# Minibinder edits against a Pseudomonas FAD/NAD(P)-binding protein

Target, FAD/NAD(P)-binding protein (possibly one domain of it): MSQTHTGQATPATRDAPILIVGGGLSGALLAAQLLHLPGQRRILVIEPRSELGRGEAYSAVELGHTLNGNAARMSVDPDNADDLTQWLARHIAEGGWPESDRQHVPVSELFPPRGLFGVYVQQRLAEAQVQGRAQGSSLSHVQGEAVDLETGPDGVLLTLADGRQLPGAVAVLATGMFPAARTPQTRSLS

Starting binder: MLRIVIDPGPDQEELGKEILEQIIKIPYPEEFDGVEGEVSLFRNGKLIDTRYFKFIDGKLVEIKKQ

Modelled complex:
């Protein structure tokens, strides 16, 4: 019946986290999907930017840089194609995009700024975090730049540019471009 | 091309496969329509599976590639 802590946690423990490298769209959506699954998961998203879900493509705050697709075509909810349209309608009603009326179209046909799309993704990720917590899962943003990944007998070990080392059960490289530290095997070898 | 790499620890192959299945279910925005991509699953530094996909109507559609 003793709850003795005879050793420090190691990367090989069954509670080791899933490490997602890259907190842009792909990494944020994967994290959200994992948080919605039944079961308990510890998820770390490693992203040098201060916010998740934006990446380089959706970090721009300039209002002239809009999405290439309208709201009806850019949902990130697998069960609701109208999800972005509904989110935009609420966001506009709350004053979050006062220039939207300059496009003179229904909300479903608006082309929102890329930065606003990043906010939408961030909110859907935050909601997934709430749902995940209710079942014992967690998501943390580790702000840092991944520079190396090693696989060993006890799991994976990710090294950040500042020297921090993060043990994990699995690493997922989701940056859109492979980091240099993960290039020793490629399918193309051509 | 969009590339994702999954590198599970030595006894985590089933978790790696679960993650692969979740990636292919993600509804990507139409902005990605027509883009091809691949998801590579590794084990101990060795490639053990690669699945190819194309974005069609905001969904990943698995394709065969030579």
């Amino acid at each position: 019946m003793s709850q003795t802590h005879t050793g420090q946690a190691t990367p090989a423990t069954r509670d080791a986290p899933i490490l997602i490298v890259g907190g842009g769209l792909s990494g944020a959506l994967l994290a959200a999907q994992l948080l919605h699954l039944p079961g308990q998961r510890r998820i770390l998203v490693i992203e040098p930017r201060s916010e998740l879900g934006r990446g380089e493509a959706y970090s721009a705050v300039e209002l002239g840089h809009t999405l290439n697709g309208n709201a009806a075509r850019m949902s990130v909810d697998p069960d609701n194609a109208d999800d972005l349209t509904q989110w935009l309608a609420r966001h506009i009603a709350e004053g979050g995009w006062p220039e939207s009326d300059r496009q003179h179209v229904p909300v479903s046909e608006l082309f929102p700024p890329r930065g606003l799309f990043g906010v939408y993704v961030q909110q859907r990720l935050a909601e997934a975090q709430v749902q995940g917590r209710a079942q014992g899962s967690s998501l943390s943003h580790v702000q840092g730049e991944a520079v190396d990944l090693e696989t060993g007998p006890d799991g994976v070990l990710l090294t950040l540019a500042d020297g921090r080392q993060l043990p994990g059960a699995v690493a997922v490289l989701a940056t859109g471009m492979f980091p240099a530290a993960r290039t020793p095997q490629t399918r193309s070898l051509s | 091309m969009l590339r994702i790499v999954i590198d599970p620890g030595p006894d985590q192959e089933e978790l790696g496969k679960e993650i692969l299945e979740q990636i292919i279910k993600i509804p990507y925005p139409e902005e990605f329509d027509g883009v091809e991509g691949e998801v590579s699953l590794f084990r101990n530094g060795k490639l053990i599976d690669t699945r190819y996909f194309k974005f069609i109507d905001g969904k990943l559609v698995e394709i065969k590639k030579q």

All structures and outcomes here were computed by structure prediction, and none was measured in a laboratory.

## P8F+D11E

According to the prediction, P8F+D11E bound far better than the starting design, and it became the baseline. Phe8, in the binder's first strand, lay against target Val170 as proline had, while loop residue Glu11 only grazed target Pro153. Phenylalanine may have suited the strand and its hydrophobic neighbor better, but the edits were not tested separately.

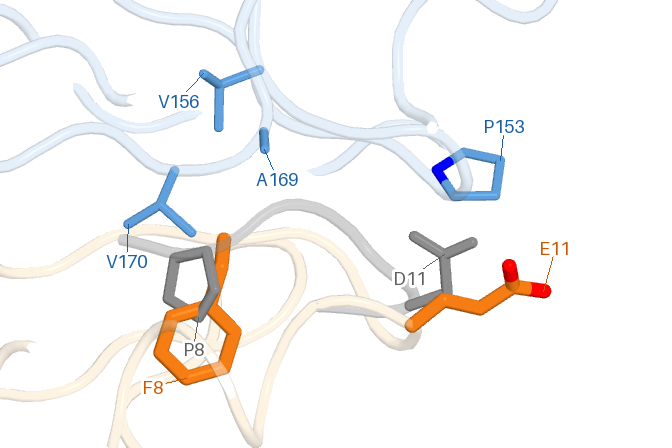
P8F+D11E near target Pro153 and Val170, with old side chains gray, new ones orange and target residues blue. In every panel, a dashed line is a polar contact in that particular model; the text follows the consensus of the predictions, so the two can differ.

## F8L+N44M

For F8L+N44M, predicted binding remained about level with the baseline, which was retained. Binder Leu8 still covered target Val170, suggesting that an aromatic ring was not essential. Loop residue Met44 settled against target Gly152 and Pro153, which asparagine had only skimmed.

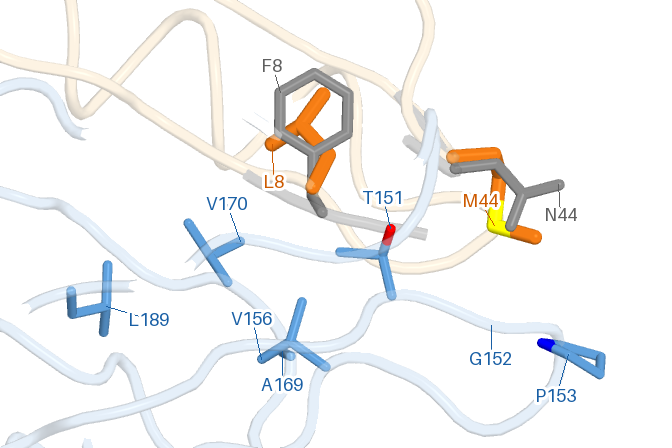
F8L+N44M near target Gly152, Pro153 and Val170.

## R3F+Q12M

The R3F+Q12M mutant was expected to bind more weakly than the baseline and was dropped. Binder strand position 3 scarcely reached the target with either side chain, and loop residue Met12 kept glutamine's contact with target Ala169 while adding Thr13. These contacts did not explain the decline.

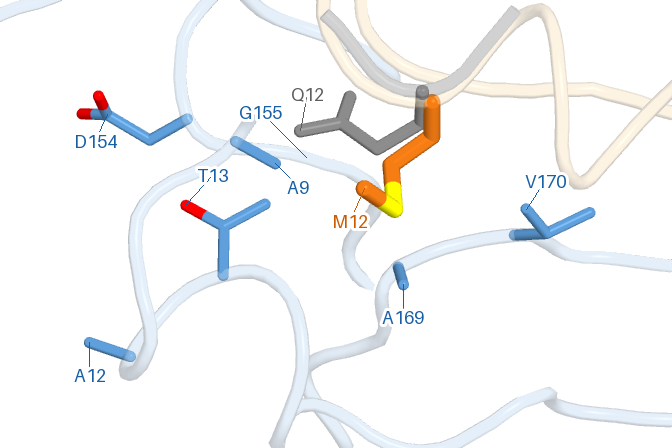
Q12M near target Thr13 and Ala169.

## G9L+N44D

With G9L+N44D, the binder's modelled hold loosened, and the baseline stood. In the binder's loops, Leu9 leaned on target Gly155, Asp44 only brushed target Thr151, and Pro10 lost target Pro153. Leucine's bulk may have displaced the loop, although the new charge could also have contributed.

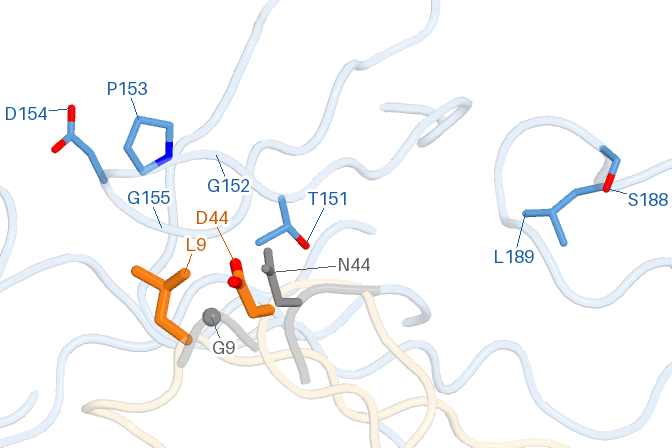
G9L+N44D near target Thr151, Pro153 and Gly155.

## Q22I+Y28S

The prediction had Q22I+Y28S binding worse than the baseline, so it was discarded. In the binder's helix, Ile22 gained contact with target Leu30 but gave up glutamine's hydrogen bonding to target Gln33. Loop residue Ser28 lost tyrosine's packing and hydrogen bond with target Ser26. The added nonpolar contact apparently did not offset these losses.

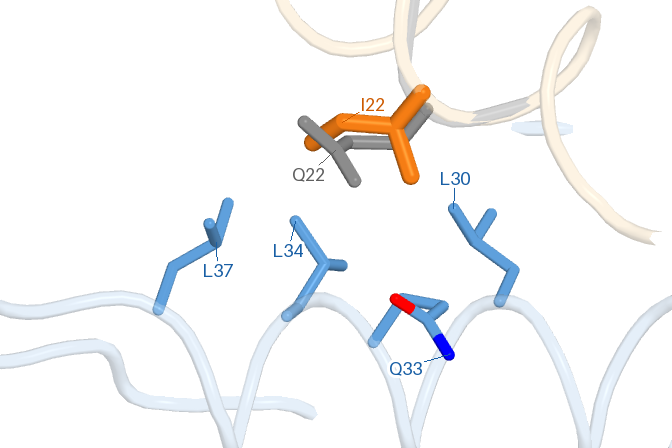
Q22I near target Leu30, Gln33 and Leu37.

## G16W+P27F

For G16W+P27F, predicted binding deteriorated sharply, and neither edit was kept. Binder Trp16 found no stable partner where the helix glycine had just reached target Val170. Loop residue Phe27 met target Ser75 in place of Val76 and Pro78, and binder Tyr28 lost its hydrogen bond to target Ser26. Either bulky ring may have disturbed the fit.

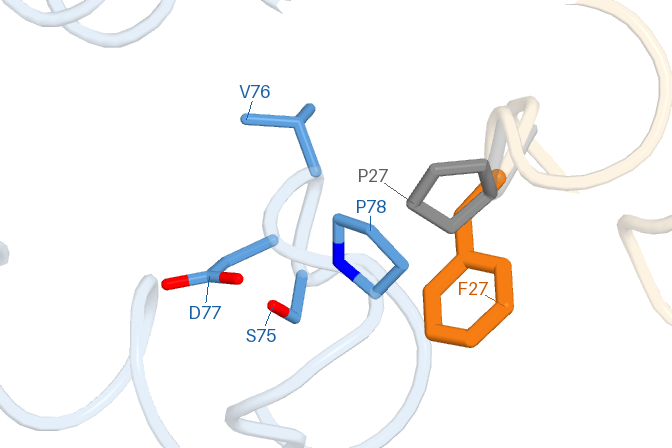
P27F near target Ser75, Val76 and Pro78.

## K25Y+G45F

Expected binding for K25Y+G45F was on par with the baseline, which stayed in place. Binder helix position 25 remained at the fringe, near target Gln33 and Pro78. Loop residue Phe45 gained packing against target Leu149 to Thr151, Thr186 and Arg187, but binder Phe8 left target Val170, possibly cancelling the gain.

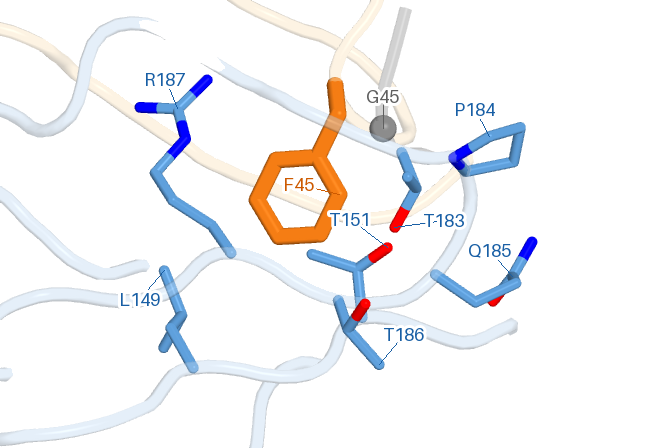
G45F near target Leu149, Thr151, Thr186 and Arg187.

## R3F+I23G

With R3F+I23G, the computed hold loosened greatly, and the mutant was set aside. Binder Phe3 again made little contact, while Gly23 removed the helix side chain that had rested on target Leu30. Glycine probably left a hydrophobic gap and destabilized the helix, although R3F was common to this decline and an earlier one.

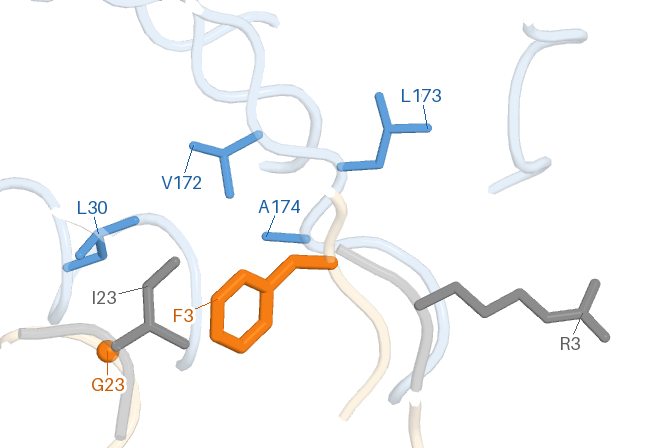
R3F+I23G near target Leu30 and Leu173, with the old binder laid onto the new pose.

## L2T+V5F

According to the prediction, L2T+V5F bound much like the baseline, which was retained. In the binder's first strand, Thr2 lost most of leucine's contact with target Met177. Phe5 kept valine's packing and backbone hydrogen bond with target Leu173, consistent with strand pairing that tolerated a larger side chain.

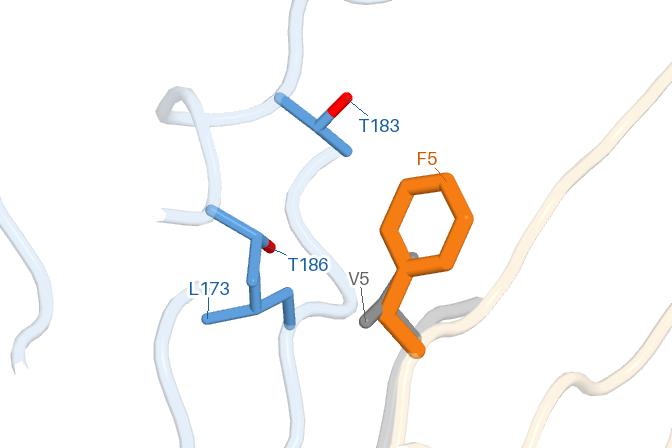
V5F near target Leu173, Thr183 and Thr186.

## L2F+P29Y

For L2F+P29Y, predicted binding was essentially unchanged, and so was the baseline. Binder Phe2 lost target Met177, while loop residue Tyr29 occupied proline's hydrophobic site at target Leu25, Met74 and Phe117. Binder Tyr28 parted from target Ser26, so that contact appeared dispensable here.

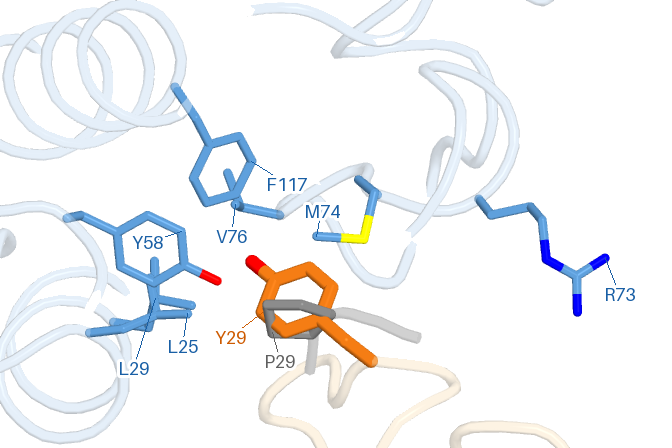
P29Y near target Leu25, Met74 and Phe117.

## F32L+V35A

The F32L+V35A mutant was expected to match the baseline and was not adopted. Binder Leu32 lost the loop phenylalanine's faint contacts with target Leu25, Tyr58 and Met177. Position 35, in the binder's second strand, had no steady contact before or after, so little interface was at stake.

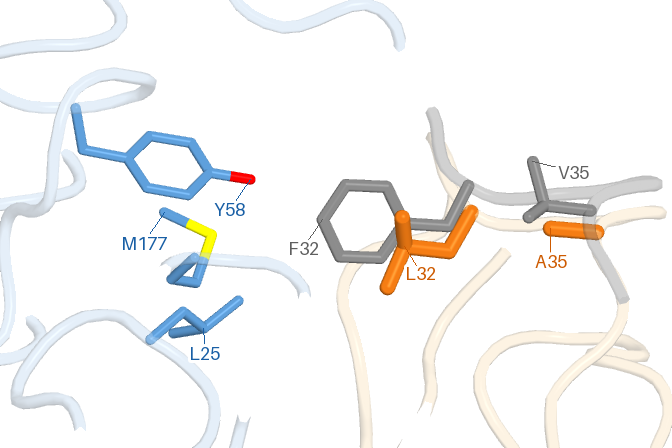
F32L+V35A near target Leu25, Tyr58 and Met177.

## G9P+P27M

With G9P+P27M, the modelled hold tightened, and this mutant became the baseline. Binder Pro9 nestled against target Pro153 and Gly155, taking over the Pro153 contact from binder Pro10. Met27 preserved packing on target Val76 and Pro78. Proline may have stiffened the former glycine loop in a useful shape, though neither edit was isolated.

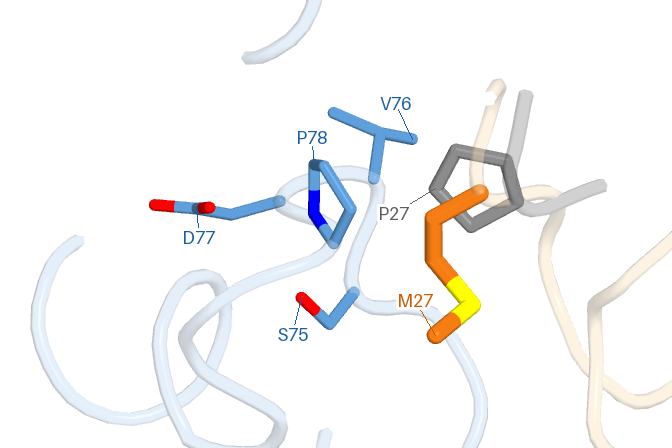
P27M near target Val76 and Pro78.

## F8I+E18D

The prediction had F8I+E18D binding far worse than the baseline, and it was rejected. Binder Ile8 withdrew almost entirely from target Val170, and Asp18 in the helix lost glutamate's salt bridge to target Arg41, probably through shorter reach. Binder Glu11 also approached the like-charged target Asp154. Any of these changes could have contributed.

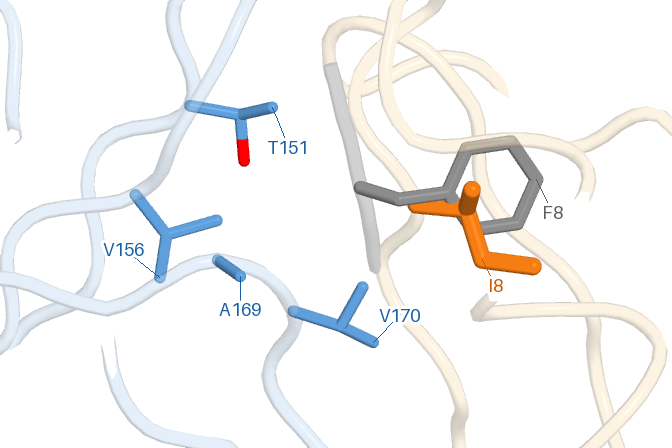
F8I near target Val156 and Val170.

## L15Y+I19T

For L15Y+I19T, predicted binding deteriorated steeply, and the baseline stood. In the binder's helix, Leu15 and Ile19 had both covered target Ile18 and Val170, with Ile19 also reaching target Leu30 and Val172. The mutant could not be placed reliably, so its contacts were unknown. Polar groups and altered shapes plausibly suited this hydrophobic patch poorly.

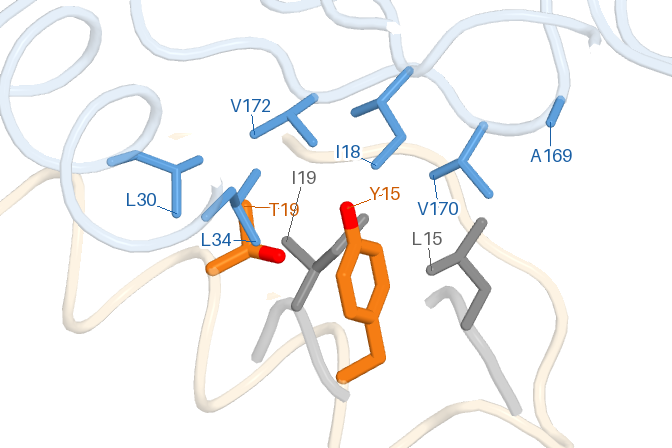
L15Y+I19T near target Ile18, Leu30, Val170 and Val172, with the mutant laid onto the earlier design's pose.

## E11K+N44E

Expected binding for E11K+N44E was comparable to that of the baseline, which was kept. Binder Lys11 formed a salt bridge with target Asp154. Glu44 lost asparagine's hydrogen bond with target Ser188 but added contact with target Pro153. Either these loop changes offset each other or both mattered little.

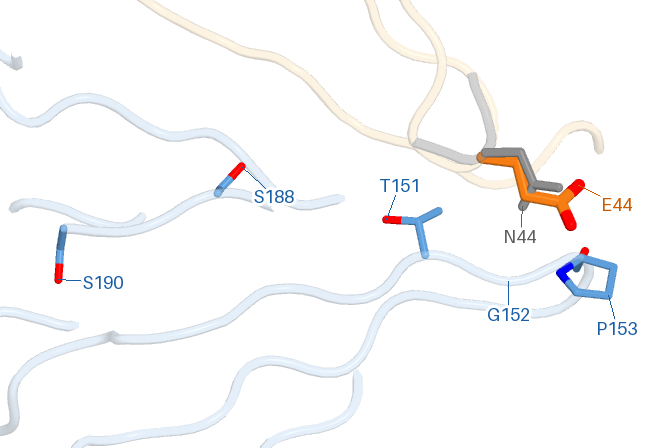
N44E near target Gly152, Pro153 and Ser188.

## D7Q+E31T

With D7Q+E31T, the computed hold was about the same, and neither edit was carried forward. Binder Gln7 preserved the strand's hydrogen bond to target Thr151 and its backbone pairing with target Ala171, suggesting that aspartate's charge was unnecessary. Loop position 31 only skimmed the target around Met74, before and after.

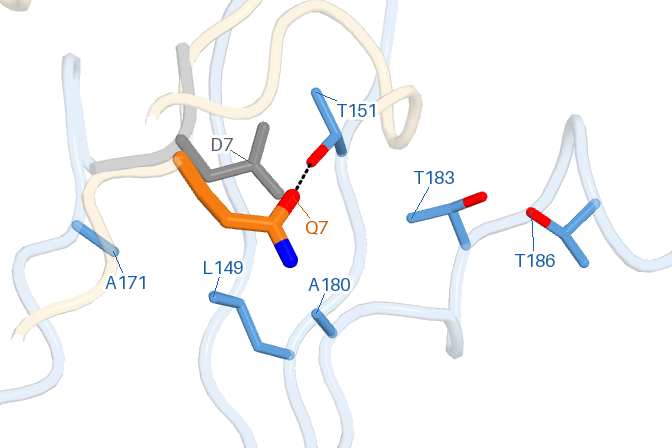
D7Q near target Leu149, Thr151 and Ala171.

## I26L+M27K

According to the prediction, I26L+M27K bound better than the baseline, which it replaced. Binder Leu26 kept target Leu29 and Leu30 and added Gln33. Lys27 retained target Val76 and Pro78, added Asp77 and hydrogen-bonded to the Ser75 backbone. Lysine's nonpolar stem and charged tip may have suited this acidic target loop, but the credit could not be divided between the edits.

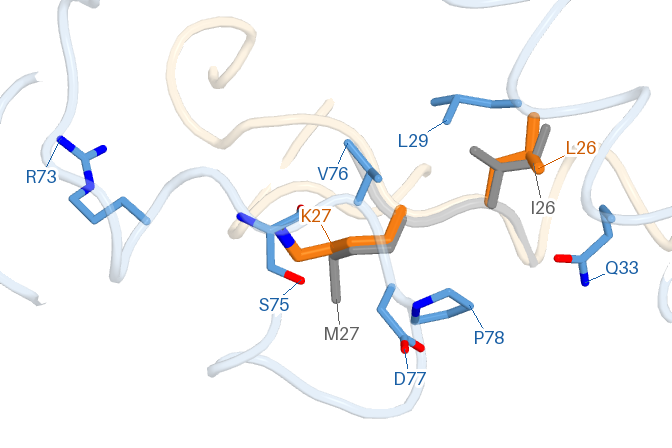
I26L+M27K near target Leu29, Gln33 and Ser75 to Pro78.

## D7F+F8Y

For D7F+F8Y, predicted binding stayed roughly level, and the baseline was retained. Binder Phe7 traded the hydrogen bond to target Thr151 for packing on target Leu173 and Thr186, while keeping its backbone pairing with target Ala171. Tyr8 still covered target Val170. The exchange at position 7 may have been about even.

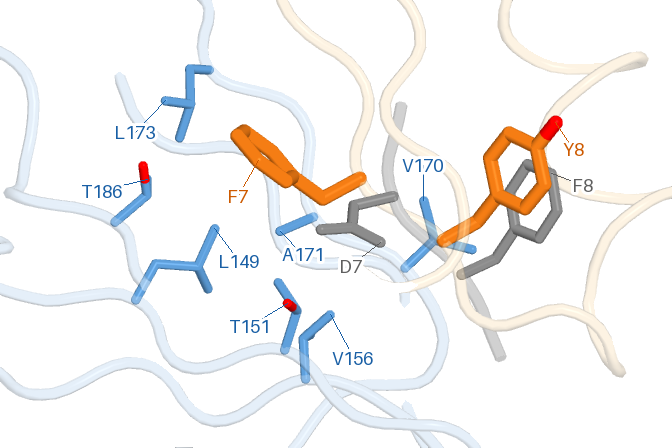
D7F+F8Y near target Thr151, Val170, Ala171 and Leu173.

## Final design

The best design carried P8F+G9P+D11E+I26L+P27K. It had a confidently modelled interface and was predicted to bind far better than the start.

Final binder: MLRIVIDFPPEQEELGKEILEQIIKLKYPEEFDGVEGEVSLFRNGKLIDTRYFKFIDGKLVEIKKQ

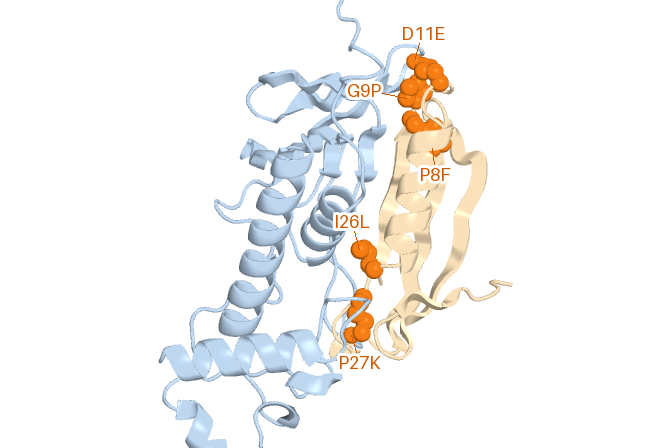
The final complex, with the target pale blue, the binder pale orange and side chains that differ from the start as orange spheres.

## What the predictions favored

Because edits came in pairs, preferences at single positions remained inferences. The predictions favored a binder strand paired with target Ala171 and Leu173 through positions 7 and 5, where the side chains could vary. Phenylalanine, leucine or tyrosine at binder position 8 covered target Val170, and proline at 9 fitted beside target Pro153.

In the binder's helix, they favored aliphatic Leu15, Ile19 and Ile23 over the patch formed by target Ile18, Leu30, Val170 and Val172. Alongside, binder Glu18 reached target Arg41 and binder Gln22 hydrogen-bonded to target Gln33.

In the following loop, they favored Leu26 on target Leu29 and Leu30, Lys27 along target Ser75 to Pro78, and a ring at 29 against target Leu25, Met74 and Phe117. Binder Tyr28 lay on target Ser26, and binder Glu30, never edited, formed a salt bridge with target Arg73.

The mutants with the largest predicted losses suggested avoiding polar residues or glycine on the helix's hydrophobic face, a shortened acid at binder position 18, isoleucine at 8, and bulky aromatics at 16 or 27. Added contacts at peripheral binder positions 44 and 45 brought no predicted benefit.